# A minibinder against a mycobacterial PknH-like domain

The starting design was a helical minibinder of 90 residues, set against a PknH-like extracellular domain-containing protein from Mycobacterium.

Target sequence: MLLDVTTLNSMLGVSNLTPRADVSRNDTLAFSGGDNDHPECGGVHHPALQRELDNSGYLGVRIQAVSDPRMTENIVDDGAIYYSTAKAANDFVDKQAQAWEKCNGITLHPDPALHDGIWMVGTVANRGGMVSVINTQEGAEGWQCQRALTARNNVVIDVNSCGFNRNDQAIAIATRMADRVTPH

Starting design: MSFFAEQRKALIEVMVEFQELVQSGEITKEKLISLAEQLLEIAKEVGEDSKIAKAVSRFLKRIKKKKSEITQEDIDELHELMIDHYFHLI

Predicted structure:
């Protein structure tokens, strides 16, 4: 259900994406970190946070990362998070959607000691069970990350797509990943 | 290129070296310290008092005082600090 690099290159209109096995996760360990001054917003800015997955009943994760060689044009962190039931997967997405929707238009500060690196949360959309938002980094010349989150069967699909001029890249990636989930 | 783009570039270079040493089984105490020192330098550029700079400093102090060989847990801790900083930059 994870997309190969050739597919991601095609979807993003580039040819230089490389795998980041140094970031990838499998088994049960998700991403630690992602702290900010609005933990009530859940995973609104970062995918597959261990803190958000703890106590959700997830059974495992597969998270890949890809980027251009310098991480200056495109970063994709995309994951499949496995649950025992479709209800558990849908419950996780519903909980995240409720949290994200409270945080339209807020400013996130990952570290109060840092003046820069502030993220402005866009307007959260929830259309047909696909939860999405575009977040913009202040002072970074328009650098953006689009989040997309959905459930298909017992799988949560969680995507972050960073770059310039984000529009639907994370949504498209999440949709393609969800279509590859085997029906049960 | 923005300041954060330069920081991401610097971080990925350290992370690639780390992964190569781990995959080859060539990660030693001295190499772990060297990688942590590079991470600290990167972290201090975003803020000397940042949470990540403090965490890396504590890791370095602990490893430098360690009398025994490094463990897989020590290697994993540095990896998680790198990932934490990666997330501060994106």
């Amino acid at each position: 259900m994870l997309l190969d690099v050739t597919t991601l290159n095609s979807m993003l209109g580039v040819s230089n994406l490389t795998p980041r096995a140094d970031v990838s996760r499998n088994d049960t360990l998700a991403f630690s970190g992602g702290d900010n001054d609005h933990p009530e917003c859940g995973g609104v800015h970062h995918p597959a946070l261990q803190r958000e997955l703890d106590n959700s009943g997830y059974l495992g994760v597969r998270i890949q990362a890809v980027s251009d060689p310098r991480m200056t044009e495109n970063i994709v962190d995309d994951g499949a998070i496995y649950y025992s039931t479709a209800k558990a997967a849908n419950d996780f997405v519903d909980k995240q959607a409720q949290a994200w929707e409270k945080c339209n238009g807020i400013t996130l500060h990952p570290d109060p000691a840092l003046h820069d690196g502030i993220w402005m949360v866009g307007t959260v959309a929830n259309r047909g069970g696909m939860v999405s938002v575009i977040n913009t980094q202040e002072g970074a010349e328009g650098w953006q990350c689009q989040r997309a989150l959905t459930a298909r069967n017992n799988v949560v699909i969680d995507v972050n797509s960073c770059g310039f001029n984000r529009n639907d890249q994370a949504i498209a990636i999440a949709t393609r990943m969800a279509d590859r989930v085997t029906p049960h | 290129m923005s300041f954060f783009a330069e920081q991401r570039k610097a971080l990925i270079e350290v992370m690639v070296e780390f992964q190569e040493l781990v995959q080859s089984g060539e990660i030693t105490k001295e190499k772990l310290i060297s990688l942590a020192e590079q991470l600290l330098e990167i972290a201090k550029e975003v803020g000397e008092d940042s949470k990540i700079a403090k965490a890396v400093s504590r890791f370095l102090k602990r490893i430098k005082k360690k009398k025994s060989e490094i463990t897989q847990e020590d290697i994993d801790e540095l990896h998680e600090l790198m990932i934490d900083h990666y997330f501060h930059l994106i």

All structures and binding changes described here were computed, not measured.

The binder met the target mainly through two helices. Along helix 1, F4 lay against target D116, G117 and Q137, R8 and I12 met target M71, and M15 and Q19 rested on target D22. From helix 4, E80 formed a salt bridge with target R25, while I83, Y86 and F87 covered a surface that included target V23, F31, H46 and D77. Binder S50 and K51 touched the target loop carrying D111 and L114.

Each round made one or two swaps in the parent sequence, meaning the best design up to that point, and was compared with it.

## Helix 1 and the target's G117 loop

Round 1 introduced F4Y/I12L, and the predicted verdict for binding was improvement. Y4 kept the packing on target G117 and Q137, gave up target D116, and added a hydrogen bond to the G117 backbone, which a phenylalanine side chain cannot offer. L12 met target R20 and M71 as isoleucine had. Elsewhere, binder F87 lost its backbone hydrogen bond to target H46. The tyrosine hydroxyl may have helped, but the swaps were not tested separately. Both entered the parent sequence.

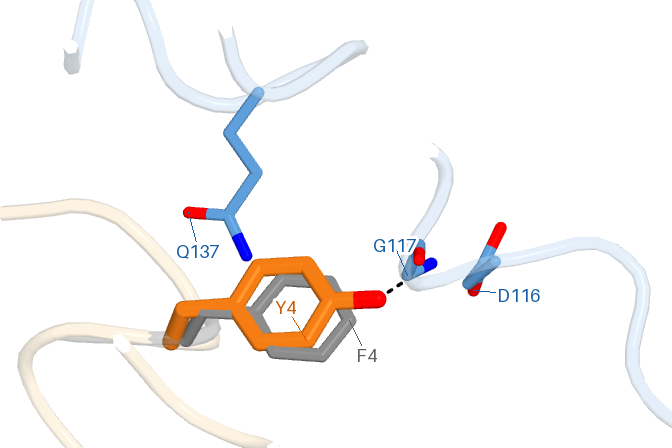
F4Y beside target D116, G117 and Q137, with the old side chain in gray, the new one in orange and target residues in blue. Dashes in these pictures mark polar contacts in a single prediction; a bond that most other predictions lack is treated as absent in the text.

## Helix 4 and the surface around target D22 and F31

In round 2, the Y86M variant was predicted to be a far worse binder than the parent sequence. Y86 had packed against target V23, M71 and D77 and hydrogen-bonded to D77. Methionine is hydrophobic but has neither ring nor hydroxyl. Losing those was a plausible cause, though the variant could not be placed reliably on the target.

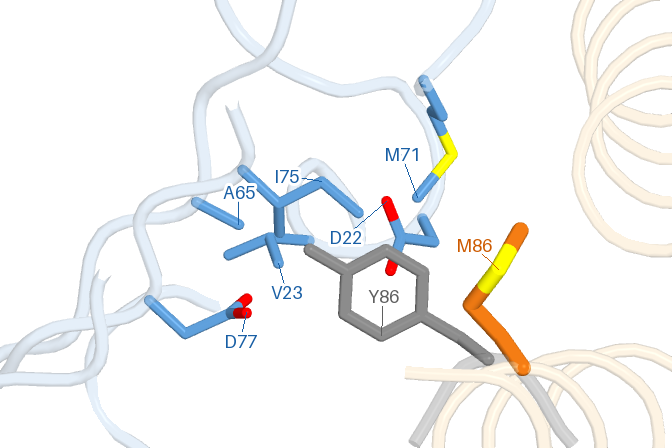
Y86M among target V23, A65, M71, I75 and D77.

With Y86V/H88I in round 3, what we saw was looser predicted binding. The short V86 only grazed target R20, D22 and M71, with no bond to target D77. H88 had rested on target P110, whereas I88 just brushed target L114. The salt bridge from binder E80 to target R25 also disappeared. Either swap could have been responsible, and neither was kept.

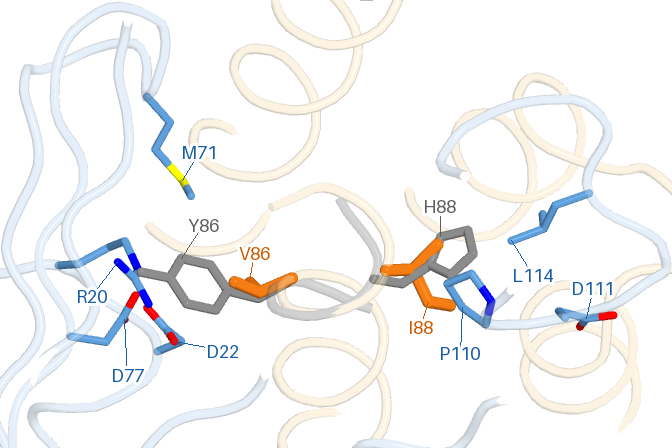
Y86V/H88I with target R20, D22, M71, D77, P110 and L114.

Incorporating Q19N/I83T in round 4 reduced the modelled affinity. N19 still lay against target D22 and T83 against target F31, so the contacts did not explain the decline. Possibly the smaller, more polar threonine suited the target's aromatic ring less well, but that swap was not isolated.

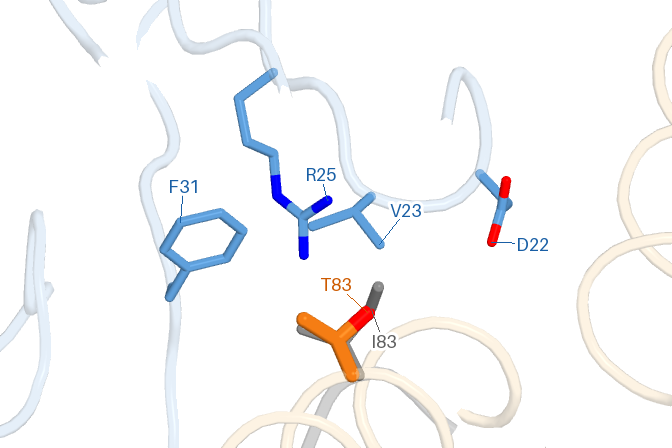
I83T near target D22, V23, R25 and F31.

When round 5 introduced H88G, the computed verdict was severe impairment of binding. Glycine made no lasting contact where histidine had met target P110, and binder I90 came away from target C162. Glycine also tends to destabilize helices, so it may have loosened the end of helix 4.

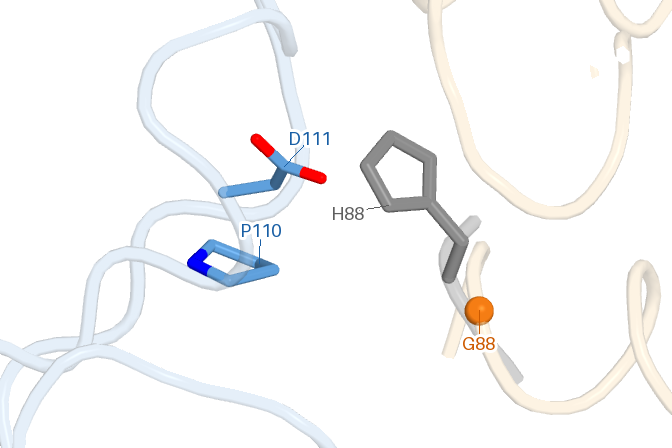
H88G next to target P110 and D111.

The Y4E/Y86L variant of round 6 was a far worse binder than the parent sequence in the prediction. The swaps removed both tyrosines, which had hydrogen-bonded to the target's G117 backbone and to its D77, respectively. No trustworthy arrangement of the complex emerged, so the new contacts and each swap's share of the loss remained unknown.

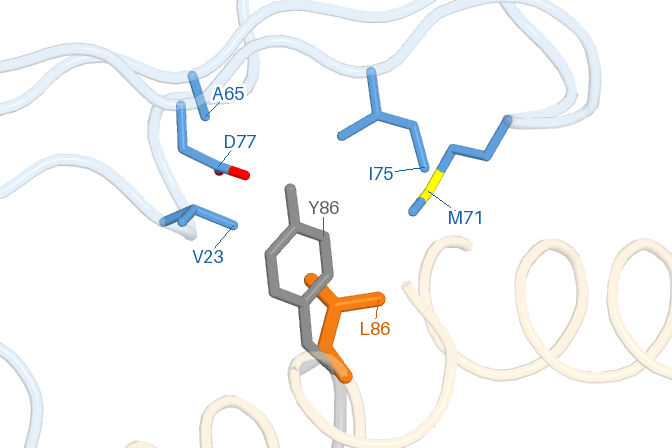
Y86L, with the variant laid onto the earlier design's pose, among target V23, A65, M71, I75 and D77.

On introducing M15E in round 7, we saw much looser computed binding. M15, on helix 1, had packed against target D22, but E15 only skimmed target A21, and binder S50 lost touch with target L114. A likely reason was that the swap replaced a neutral packing group with a negative charge near an aspartate.

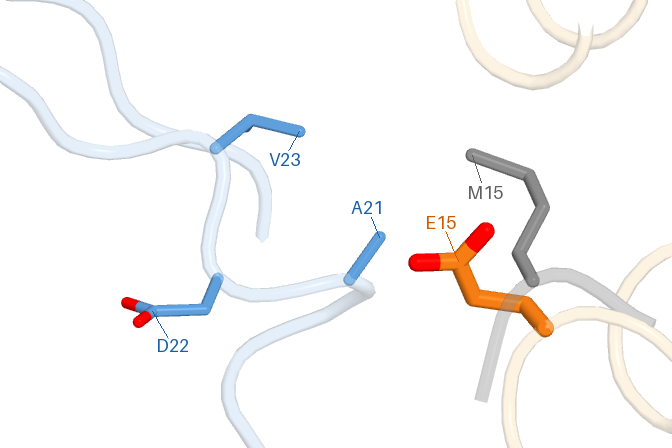
M15E facing target A21, D22 and V23.

Incorporating F87L in round 8 boosted the predicted affinity. Phenylalanine had touched target F31, H46, P47 and D77. Leucine kept the first two, exchanged the others for target G33 and G34, and regained the backbone hydrogen bond to target H46. The smaller hydrophobic side chain seemed to settle more comfortably against this glycine-containing loop. F87L joined the parent sequence.

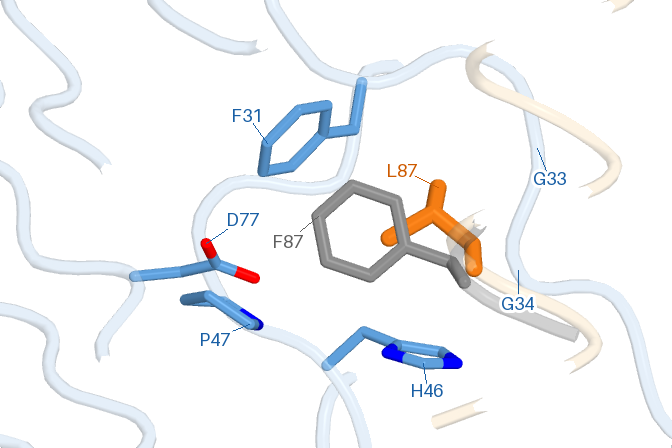
F87L among target F31, G33, G34, H46, P47 and D77.

## The target's R70–T72 loop and its surroundings

Round 9 introduced K9T/D49L, and the modelled verdict for binding was improvement. K9 had made only glancing contact with target R70, another positive residue. T9 packed against R70 and hydrogen-bonded to its backbone. In a binder loop, L49 remained as marginal to target A113 as aspartate had been. Binder A5 gained contact with target T72, while binder E80 lost a hydrogen bond to target S32. The contacts pointed toward position 9 without isolating it, and both swaps were carried forward.

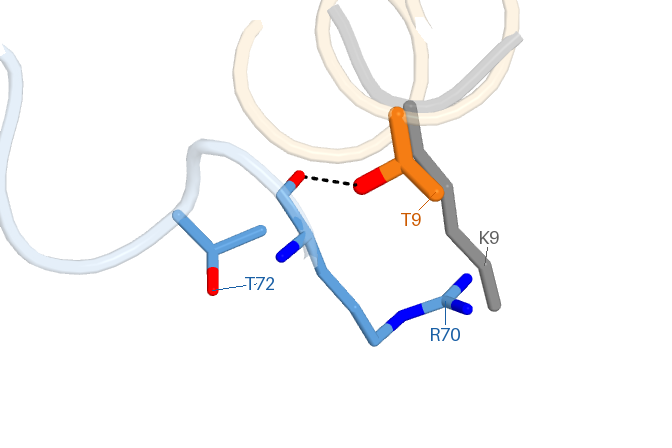
K9T beside target R70 and T72.

In round 10, the S2F/Y4R variant was computed to bind worse than the parent sequence. S2 had lain against target A140 and E141, whereas F2 found no stable partner. R4 formed a salt bridge with target D116 in place of the tyrosine's packing and its bond to the target G117 backbone. Binder M1 and A5 also left target T72, and binder T9 lost its hydrogen bond. The new charge pair apparently could not offset these losses.

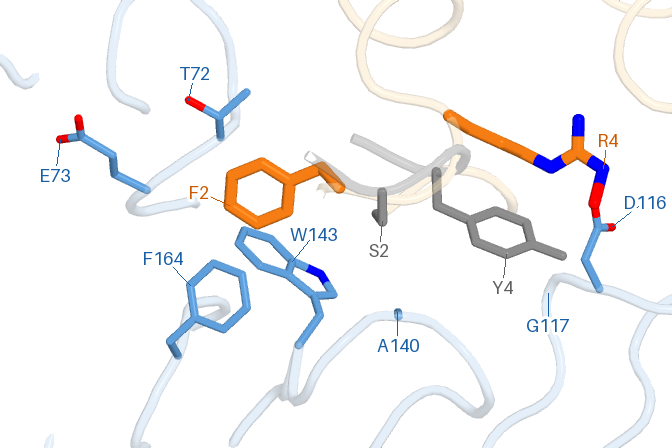
S2F/Y4R with target T72, D116, G117, A140 and W143.

With R8Q/Y86Q in round 11, the prediction showed far looser binding. R8 had hydrogen-bonded to the backbone of target M71 and leaned on target W143, while Y86 had spanned target V23, M71 and D77. Glutamine can form hydrogen bonds, but lacks arginine's reach and tyrosine's flat ring. The variant's placement was too uncertain to show what either glutamine did.

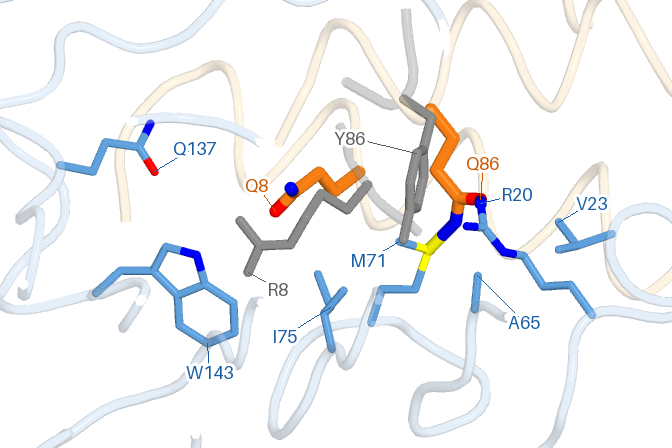
R8Q/Y86Q with target R20, V23, M71, I75, Q137 and W143.

## The target loops bearing G33, L114 and G117

Incorporating E13D/L87W in round 12 lowered the expected affinity. E13 had made no consistent contact, and D13 scarcely reached target R70. W87 touched target F31, H46, P47 and D77, as phenylalanine once had, and lacked leucine's glycine contacts and backbone hydrogen bond. Binder D84 also lost a hydrogen bond to the target G33 backbone. This suggested too much bulk at position 87, although E13D could have contributed.

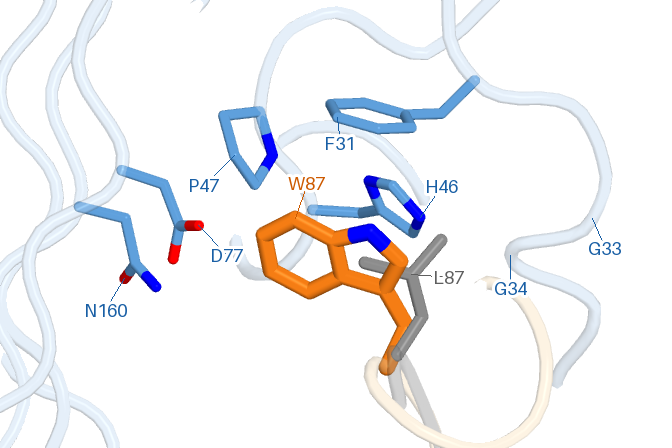
L87W among target F31, G33, G34, H46, P47, D77 and N160.

Round 13 introduced G47P/L49M, and the predicted verdict for binding was severe impairment. P47 packed against target L114, which glycine had only brushed, while M49 lost leucine's faint contact with target A113. Farther away, binder M1, S2 and Y4 lost contacts with target T72, A140 and Q137, respectively, though binder R8 and Q19 gained some. Rigid proline may have reshaped the loop and disturbed helix 1, but the local contacts did not account for so large a drop.

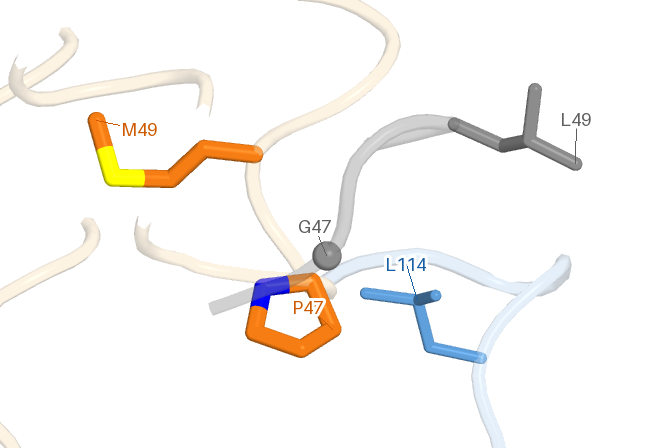
G47P/L49M near target L114.

The Y4F/L87F variant of round 14 was modelled as a worse binder than the parent sequence. Both swaps restored starting residues. F4 packed more widely, adding target D116, G139 and A140, but lacked the hydrogen bond to target G117. F87 left target G33 and G34, and the hydrogen bonds from binder positions 84, 87 and 90 were lost. Given round 8, L87F alone might have explained the result, so the value of the Y4 hydroxyl stayed unsettled.

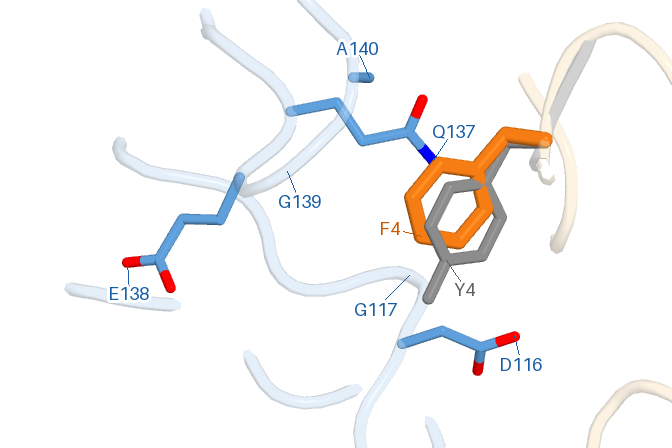
Y4F with target D116, G117 and Q137 through A140.

## Around target M71 and R70

On introducing R8Y in round 15, we saw looser predicted binding. Y8 packed against target M71 and I75, but gave up arginine's hydrogen bond to the M71 backbone and its contact with target W143. Contacts at neighbouring binder positions 2 to 5 were rearranged too. A long, flexible hydrogen-bond donor appeared to suit this site better than a ring.

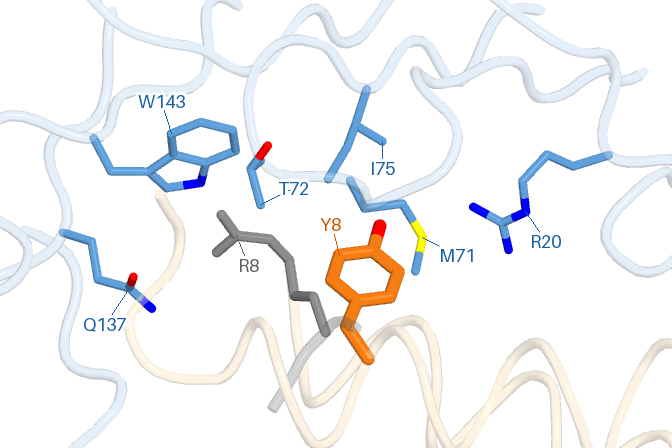
R8Y among target R20, M71, T72, I75, Q137 and W143.

Incorporating Y86D in round 16 sharply reduced the computed affinity. D86 formed a salt bridge with target R20, but tyrosine's contacts with target V23, M71 and D77 were gone, and the binder shifted on the target. Aspartate was probably too small to fill the site, and its charge may have been unwelcome near target D77.

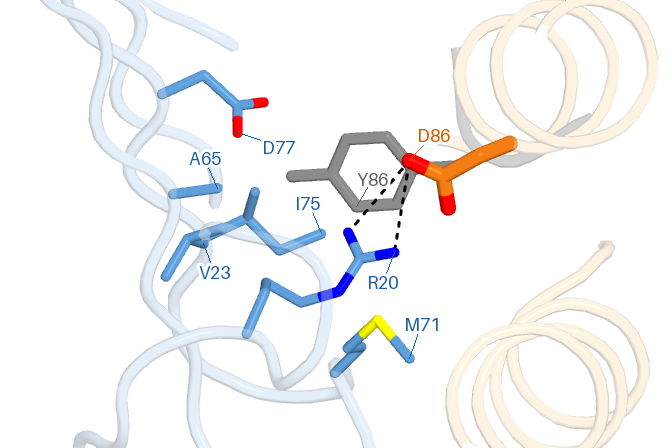
Y86D with target R20, V23, A65, M71, I75 and D77.

Round 17 introduced T9E, and the predicted verdict for binding was essentially no change. E9 still packed against target R70, with a salt bridge to it replacing threonine's hydrogen bond to its backbone. The two interactions seemed to be worth about the same, and the parent sequence kept T9.

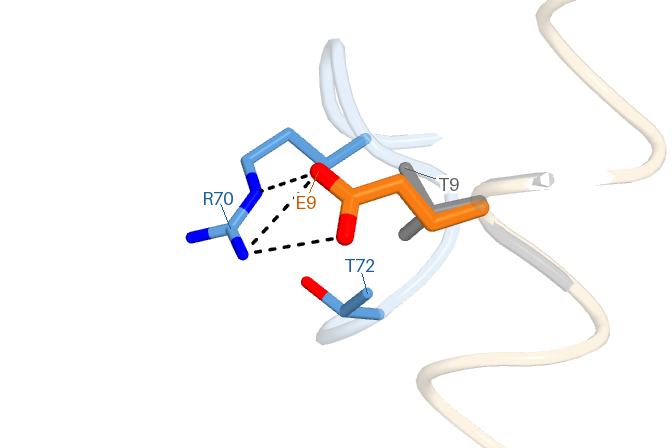
T9E beside target R70 and T72.

## The interface as a whole

The best design was the one from round 9. It carried F4Y/K9T/I12L/D49L/F87L and was predicted to bind far better than the starting design.

Final design: MSFYAEQRTALLEVMVEFQELVQSGEITKEKLISLAEQLLEIAKEVGELSKIAKAVSRFLKRIKKKKSEITQEDIDELHELMIDHYLHLI

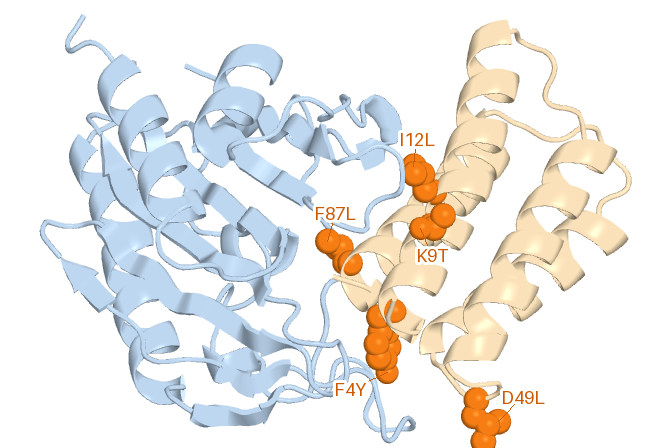
The whole final complex, with the target in pale blue, the binder in pale orange and the side chains that differ from the start as orange spheres.

On binder helix 4, the predictions favored tyrosine at 86, packed against target V23 and M71 and hydrogen-bonded to target D77. Every variant that replaced it fared worse, including two single swaps. At 87 they favored leucine, fitted against target F31, G33, G34 and H46, over phenylalanine and probably tryptophan. They also supported keeping binder H88 and, less certainly, I83.

On helix 1, they favored arginine at 8, reaching the target M71 backbone, and methionine rather than an acid at 15, opposite target D22. Threonine and glutamate served about equally at 9, facing target R70. Tyrosine at 4 and leucine at 12 and 49 belonged to the best design, but each arrived in a paired swap.

The predictions argued against glycine at binder position 88, acids at 15 or 86 and, tentatively, proline at 47. They also gave reason to distrust a new salt bridge that came at the cost of a tyrosine's packing and hydrogen bond. Overall, they favored well-fitted packing combined with hydrogen bonds to target D77 and to the backbone of the target's loops.